The site on this Mycobacterium LppP/LprE lipofamily protein poses a mixed chemical problem. Its strands expose hydrophobic side chains, while the neighboring loops present backbone groups, polar residues and a glutamate. A nanobody has to cover the former without stranding the hydrogen-bonding groups of the latter. All structures here are modeled, so every effect on binding is a prediction.

Target sequence: MRQSIAAVPIEVPGSNWVEIARGHTRKCRLYWVQIIPTIASESTPQQLLFFDRNTPLGSPTPDPKPYITVLPPGDDTVTVQYRWRVGGDPECCPSGMGTVRFQIGLDGKLKALGPIPHS

Starting nanobody: QVQLVESGGGLVQAGGSLRLSCAASGSILSLIIIGWYRQAPGKQRELVAVIVNSRKIDYADSVEGRSTISSDNAKNTVYLQLSSLKPEDTAVYYCNALLRRPSGNGGFGAYWGQGTQVTVSS

Folding the sequences together gives this model.
């Protein structure tokens, strides 16, 4: 997991990615790690890294996104809530919201069970 | 809300040491990130040292081995011990805290102190 974090490109100068949360599905196969830059703001970019136990599956989006929440797990799914600012929303208070579930597909790769919101 | 106040800056000779303090008005046990950043004139603000999730410490390469970050929960205070100081360490040092919002919207509250000047003479 540590090597996968180090491989993520970082656009915030003078900053590193750090893990702030992790979890897994109830069946203990699909794992996730949530990372943010050490120099962070209210809307700081965040990234998720998924693992088949210890085998990297990559990130769900090519670029980091702000306002990520990982919801309580299913048996073999991870539910991710994304939010975004709409119109004149203040930075604290994004009103856009969408969810997507992830699982390990039959091919052993990360599979989204629907469109990634606001992607 | 968290309010942060830095102290302990000043003028010091190269090779010397300083201990910076960051006093917080709220509990620092629930913070995601708390630590120290610095900015020299005309340069971007950069990481110095942070405590993540009250247990993981991350140092910038430029200060690793010459700095120690620690906390005193009874005093609600985070410290940065700087040693073997070089003129390149001259900057305003800022304390920063990041916490999750109670609303659970995936965003953060971010709080900065006013900064304390560190000047290292050759």
């Amino acid at each position: 997991m540590r090597q996968s974090i180090a491989a993520v490109p970082i656009e915030v100068p003078g900053s590193n990615w750090v893990e702030i949360a992790r979890g897994h599905t109830r069946k203990c196969r699909l794992y996730w790690v949530q990372i943010i830059p050490t120099i962070a703001s209210e809307s700081t970019p965040q990234q998720l890294l998924f693992f088949d136990r210890n085998t990297p599956l990559g990130s769900p989006t090519p670029d980091p996104k702000p306002y990520i929440t990982v919801l309580p797990p299913g048996d073999d799914t991870v539910t991710v809530q994304y939010r975004w600012r709409v119109g004149g929303d203040p930075e604290c208070c994004p009103s856009g919201m969408g969810t997507v579930r992830f699982q390990i597909g039959l091919d052993g790769k990360l599979k989204a069970l629907g469109p990634i919101p606001h992607s | 809300q968290v309010q942060l106040v830095e102290s302990g800056g000043g003028l010091v000779q190269a090779g010397g040491s300083l201990r910076l303090s960051c006093a917080a008005s709220g509990s620092i046990l629930s913070l995601i990130i708390i630590g120290w950043y610095r900015q020299a004139p005309g340069k971007q603000r950069e990481l110095v040292a942070v405590i993540v999730n009250s247990r993981k410490i991350d140092y910038a390469d430029s200060v690793e081995g010459r700095s120690t970050i620690s906390s005193d929960n009874a005093k609600n205070t985070v410290y940065l011990q700087l040693s073997s100081l070089k003129p390149e360490d001259t900057a305003v040092y800022y304390c920063n805290a990041l916490l999750r919002r109670p609303s659970g919207n995936g965003g953060f509250g971010a709080y900065w102190g006013q900064g304390t000047q560190v000047t290292v003479s050759s």

Residues are numbered sequentially along each chain, not by an antibody scheme, and all replacements are in the binder. Initially, its CDR1 and CDR2 cover target Val18, Ile20 and Ile36, its framework meets target Thr38 and Ile39, and its CDR3 reaches from target Ile20 to Glu42 and Pro94.

The first mutant, K56R in CDR2, leaves predicted affinity about the same. Lys56 has no stable partner, and arginine only grazes target Trp17, Val18 and Glu19, suggesting a peripheral position. The starting design remains the running best.

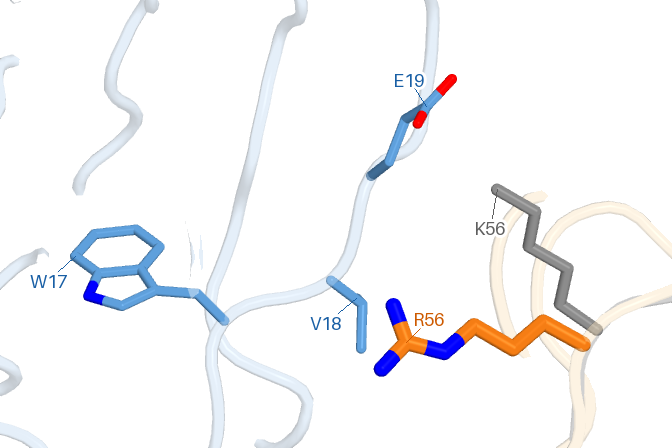
K56R beside target Trp17, Val18 and Glu19, with the old side chain gray, the new one orange and target residues blue. Each close-up shows one of several predicted models, with close polar atoms joined by dashes; a bond that most other predictions lack is treated as absent in the text.

V50Q, also in CDR2, is predicted to weaken binding sharply. Val50 lightly touches target Thr38, and the mutant has no reliable pose. A longer, polar side chain may fit poorly here, though so slight a contact leaves the cause uncertain.

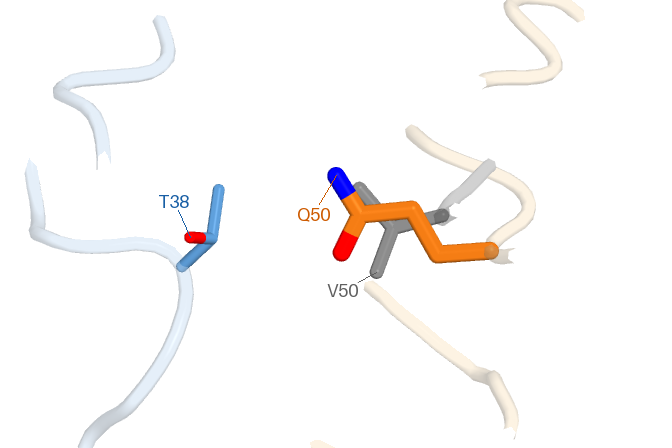
V50Q with target Thr38.

With R101I/F108L in CDR3, predicted affinity is far lower. Arg101 forms a salt bridge to target Glu42, while Phe108 nestles among target Ile20, Ile36, Thr44 and Gln46. The pair removes both a charge and an aromatic ring, and no dependable pose remains to help separate their effects.

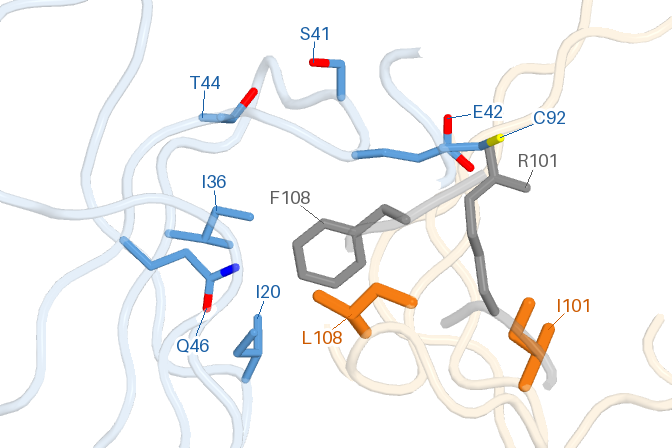
R101I/F108L with target Ile20, Ile36, Glu42 and Cys92.

F108M alone is expected to reduce affinity greatly, and the binder cannot be placed with confidence. Methionine is still hydrophobic, so this patch probably needs the broad, rigid shape of the ring.

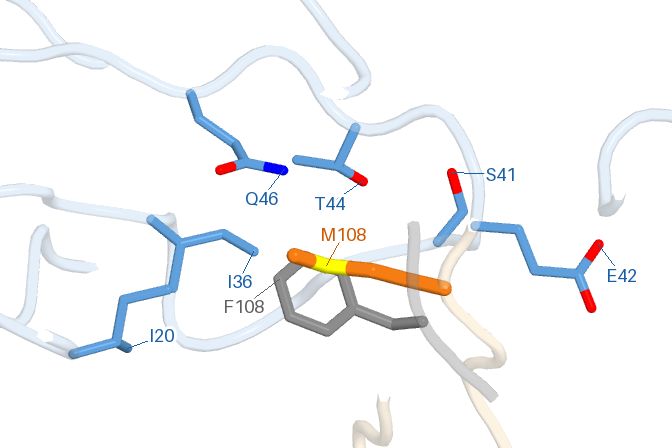
F108M among target Ile20, Ile36, Thr44 and Gln46.

Predicted affinity decreases steeply with I32S/G107Y. Ile32 in CDR1 covers target Ile20, and Gly107 in CDR3 skims target Glu42 and Tyr67. The new pose is uncertain, and either lost hydrophobic cover or added bulk in the loop could be responsible.

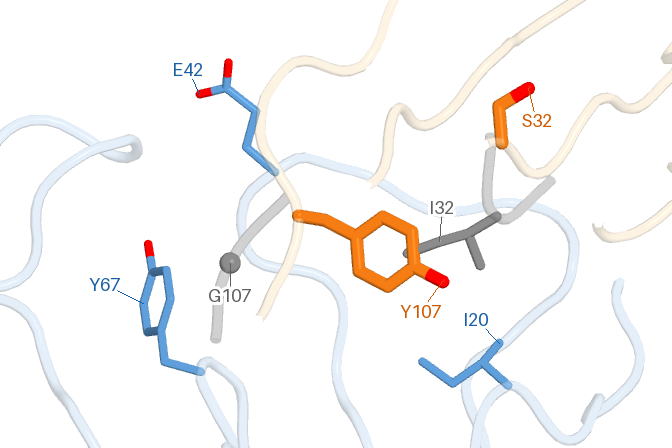
I32S/G107Y laid onto the earlier pose, with target Ile20, Glu42 and Tyr67.

S103N/A110S in CDR3 is predicted to strengthen binding. Position 103 has no lasting contact before or after, and Ser110 rests against target Ser41 as alanine did. Elsewhere, binder Asp58 gains a hydrogen bond to target Asn16, while binder Leu47 loses its backbone bond to target Gly14. These shifts give neither replacement clear credit, but the pair becomes the running best.

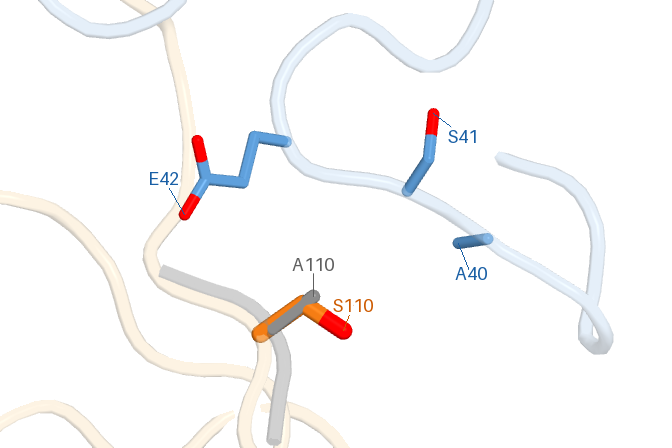
A110S near target Ala40, Ser41 and Glu42.

For N103I/G104H, predicted affinity is essentially unchanged. Ile103 finds no steady partner either, and His104 only brushes target Thr69, to which the glycine backbone was hydrogen-bonded. This stretch of CDR3 seems tolerant, but the pair is not kept.

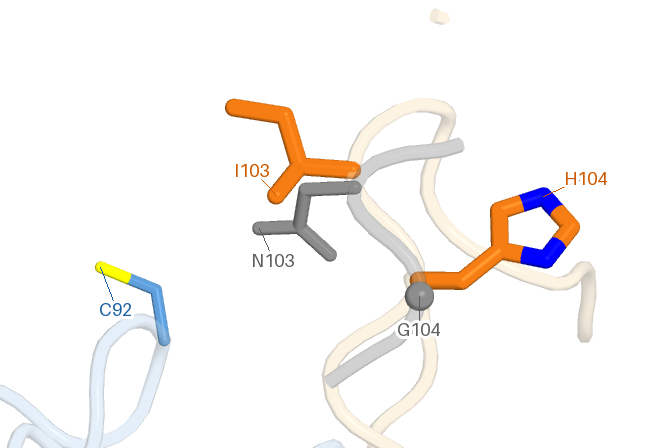
N103I/G104H with target Cys92.

N53G/N105H is expected to reduce affinity. In CDR2, glycine gives up the hydrogen bonds from Asn53 to the backbone of target Glu19 and Ile20. In CDR3, His105 exchanges a bond to the target Cys92 backbone for contact with target Arg83 and Pro94. The new packing may not repay the lost polar anchoring.

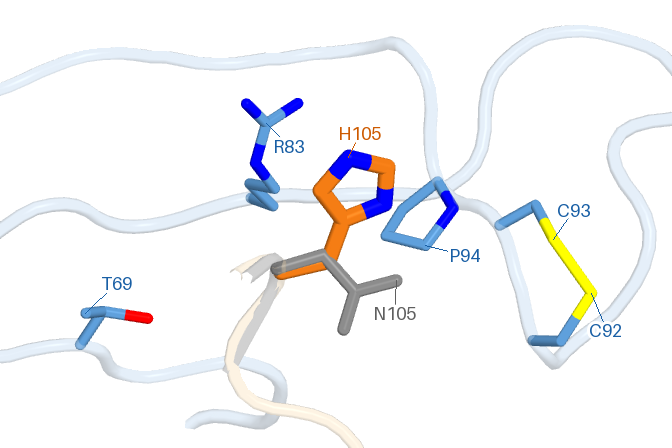
N105H near target Arg83, Cys92 and Pro94.

Predicted affinity increases with G109K in CDR3. Like the glycine, lysine makes only glancing contact with target Glu42, but neighboring Ser110 gains a backbone hydrogen bond to that residue. A positive charge near the carboxylate, or a less flexible loop, could account for the gain. This mutant is the new running best.

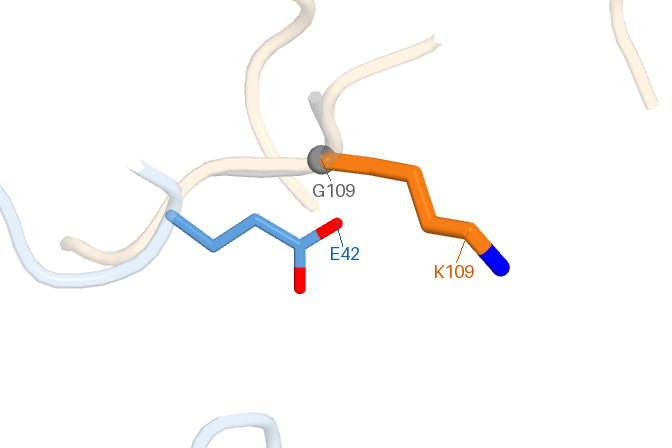
G109K beside target Glu42.

G106L/F108Y is predicted to weaken binding severely, leaving no trustworthy pose. In CDR3, the Gly106 backbone hydrogen-bonds to target Gln46 and Thr69, a close approach that leucine might obstruct. Tyrosine keeps the ring at 108 but brings a hydroxyl into a partly hydrophobic patch. Either could be at fault.

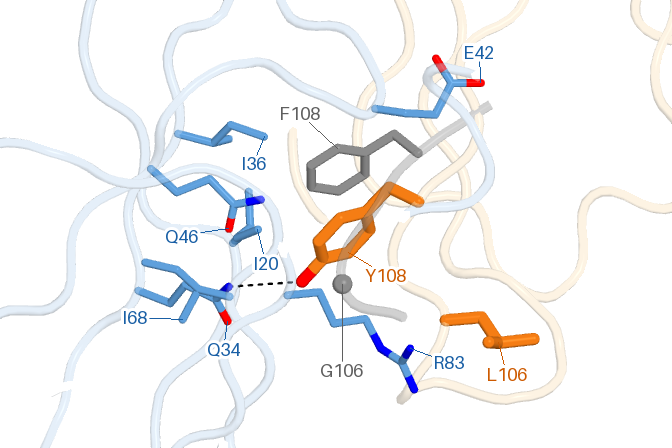
G106L/F108Y with target Ile20, Ile36, Gln46 and Arg83.

For K56Q/G106M, predicted affinity is much lower. Gln56 stays at the margin, by target Val18 and Glu19. Met106 lies against target Arg83, Cys93 and Pro94, but the glycine's backbone bonds disappear, as does the bond from binder Asn105 to target Cys92. Since position 56 tolerated arginine, methionine is the likelier cause.

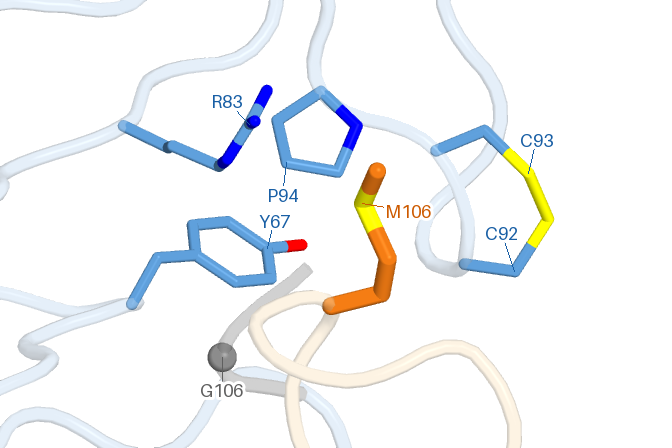
G106M near target Arg83, Cys93 and Pro94, with the old binder laid onto the new pose.

S110Y in CDR3 is expected to reduce affinity substantially. Tyrosine contacts target Ser41 and Glu42 but lacks the serine's backbone bond to Glu42, and binder Asn53 loses its bond to target Ile20. With alanine and serine both accommodated, the ring is probably too bulky.

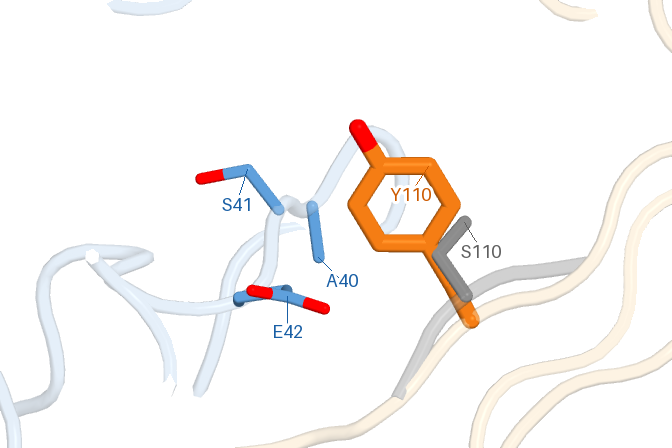
S110Y against target Ser41 and Glu42.

With I32F/N105M, predicted affinity decreases markedly. Phe32 still covers target Ile20, while Met105 trades the hydrogen bond to target Cys92 for contact with target Arg83 and Cys93, staying against Pro94. Binder Ser110 also loses its bond to target Glu42. One or both larger side chains may push the loops out of position.

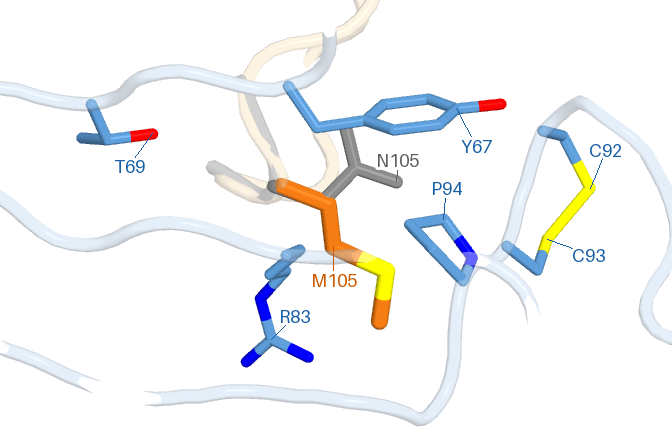
N105M among target Arg83, Cys92, Cys93 and Pro94.

G104S/F108R is predicted to weaken binding drastically. Gly104 offers a backbone bond to target Thr69, and the mutant yields no credible pose. Position 104 accepted histidine earlier, so suspicion falls on the charged arginine replacing a ring beside target Ile20 and Ile36.

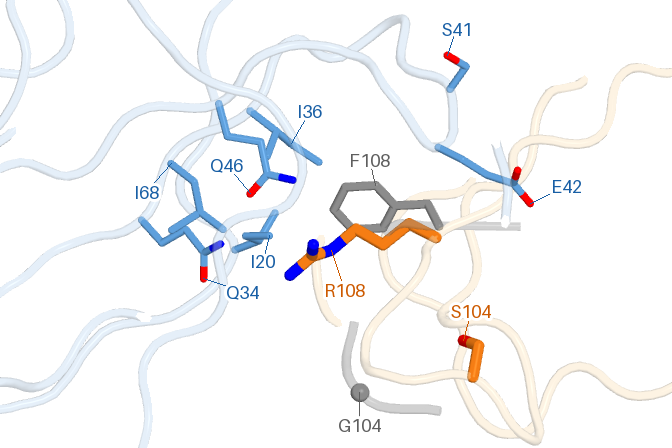
G104S/F108R with target Ile20, Ile36, Glu42 and Gln46.

I32V/N105S is expected to enhance affinity. Val32 keeps the contact with target Ile20, and Ser105 stays against target Pro94. Binder Asn103 takes over the hydrogen bond to target Cys92, and the Gly104 backbone gains one to target Gln81, although Gly106 loses its bond to target Thr69. Smaller side chains may let the loops settle better, but their separate contributions are unknown. The pair joins the running best.

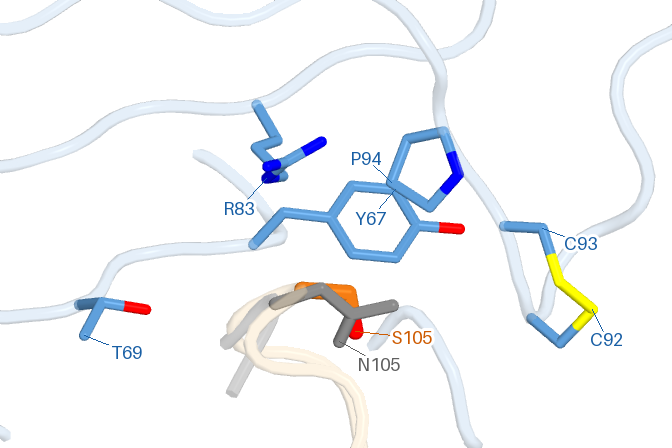
N105S near target Thr69, Cys92 and Pro94.

Predicted affinity is far lower for G107F/F108R. The pose shifts so that Phe107 takes over the contacts with target Ile20, Ile36 and Gln46, while Arg108 merely grazes target Glu42. Binder Arg100 and Asn103 lose their bonds to the target backbone. The patch seems to attract a ring, but supplying it from the adjacent position apparently disturbs the rest of CDR3.

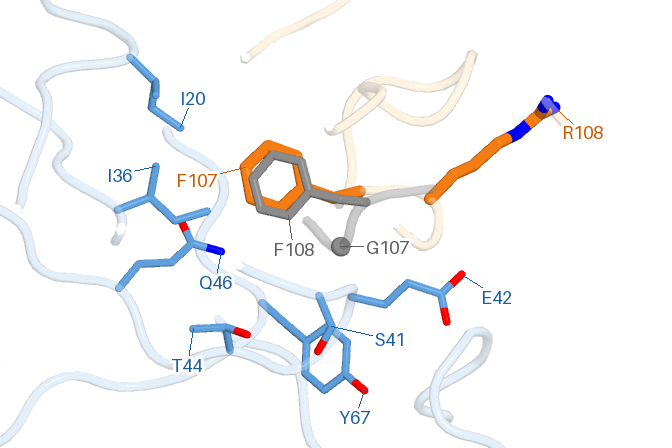
G107F/F108R with target Ile20, Ile36, Glu42 and Gln46.

D58V/R101Y is predicted to weaken binding. In CDR2, Asp58 rests against target Val18 and Thr38, whereas valine only skims Val18. Tyr101 keeps the contact with target Cys92 but replaces the salt bridge to target Glu42 with a hydrogen bond. Lost packing and lost charge pairing could both contribute.

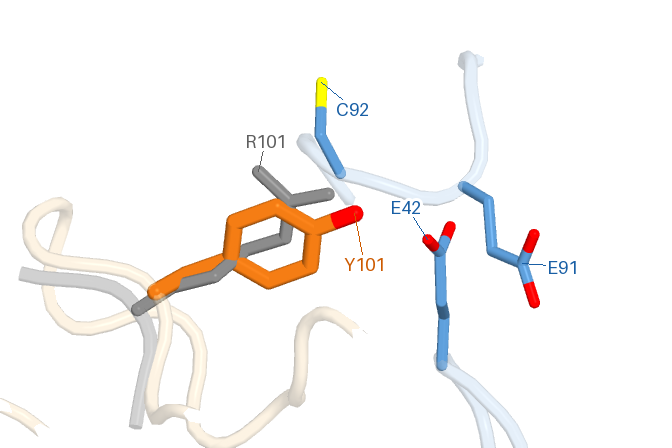
R101Y near target Glu42, Glu91 and Cys92.

With G106S, predicted affinity decreases sharply. Serine touches target Tyr67 and hydrogen-bonds to target Thr69, yet the glycine's backbone bond to target Gln46 is gone. Binder Arg100, Asn103 and Gly104 lose hydrogen bonds too. Even a small side chain appears to disrupt this loop, consistent with the leucine and methionine mutants.

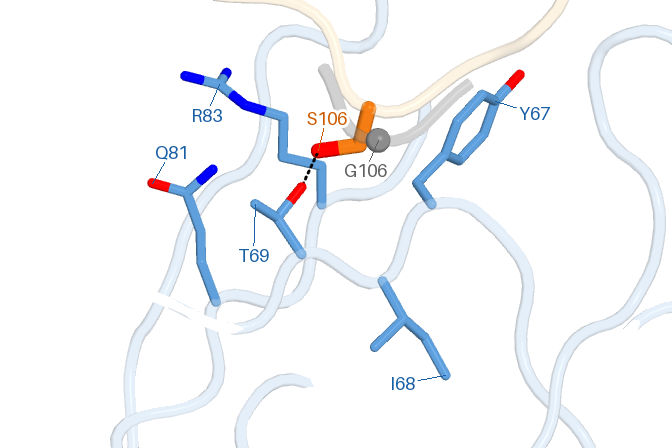
G106S near target Tyr67, Thr69 and Gln81.

The best design overall carries I32V/S103N/N105S/G109K/A110S. Its predicted affinity is much higher than that of the starting nanobody, and its interface is modeled with confidence, with Lys109 now joining Arg101 in a salt bridge to target Glu42.

Final sequence: QVQLVESGGGLVQAGGSLRLSCAASGSILSLVIIGWYRQAPGKQRELVAVIVNSRKIDYADSVEGRSTISSDNAKNTVYLQLSSLKPEDTAVYYCNALLRRPNGSGGFKSYWGQGTQVTVSS

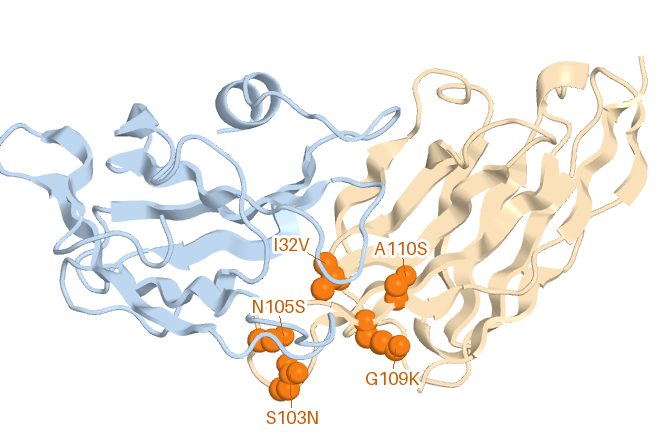
The final complex, with the target pale blue, the binder pale orange and side chains that differ from the start as orange spheres.

For this target, the predictions favor phenylalanine at binder position 108, set against target Ile20, Ile36, Thr44 and Gln46, and glycine at 106, where the backbone approaches target Gln46. Around target Glu42, they favor positive charge at 101 and 109 and a small residue at 110. Val50 is worth keeping beside target Thr38.

The evidence from paired replacements is less direct. It points to a compact aliphatic residue at binder position 32 over target Ile20, a small polar one at 105 by target Pro94, and retention of Asn53, Asp58 and Gly107. Positions 56, 103 and 104 appear more permissive. The modeled results argue against exchanging or moving the ring at 108, adding any side chain at 106, or putting bulk at 110, since the extra contacts of a larger residue repeatedly come with lost hydrogen bonds.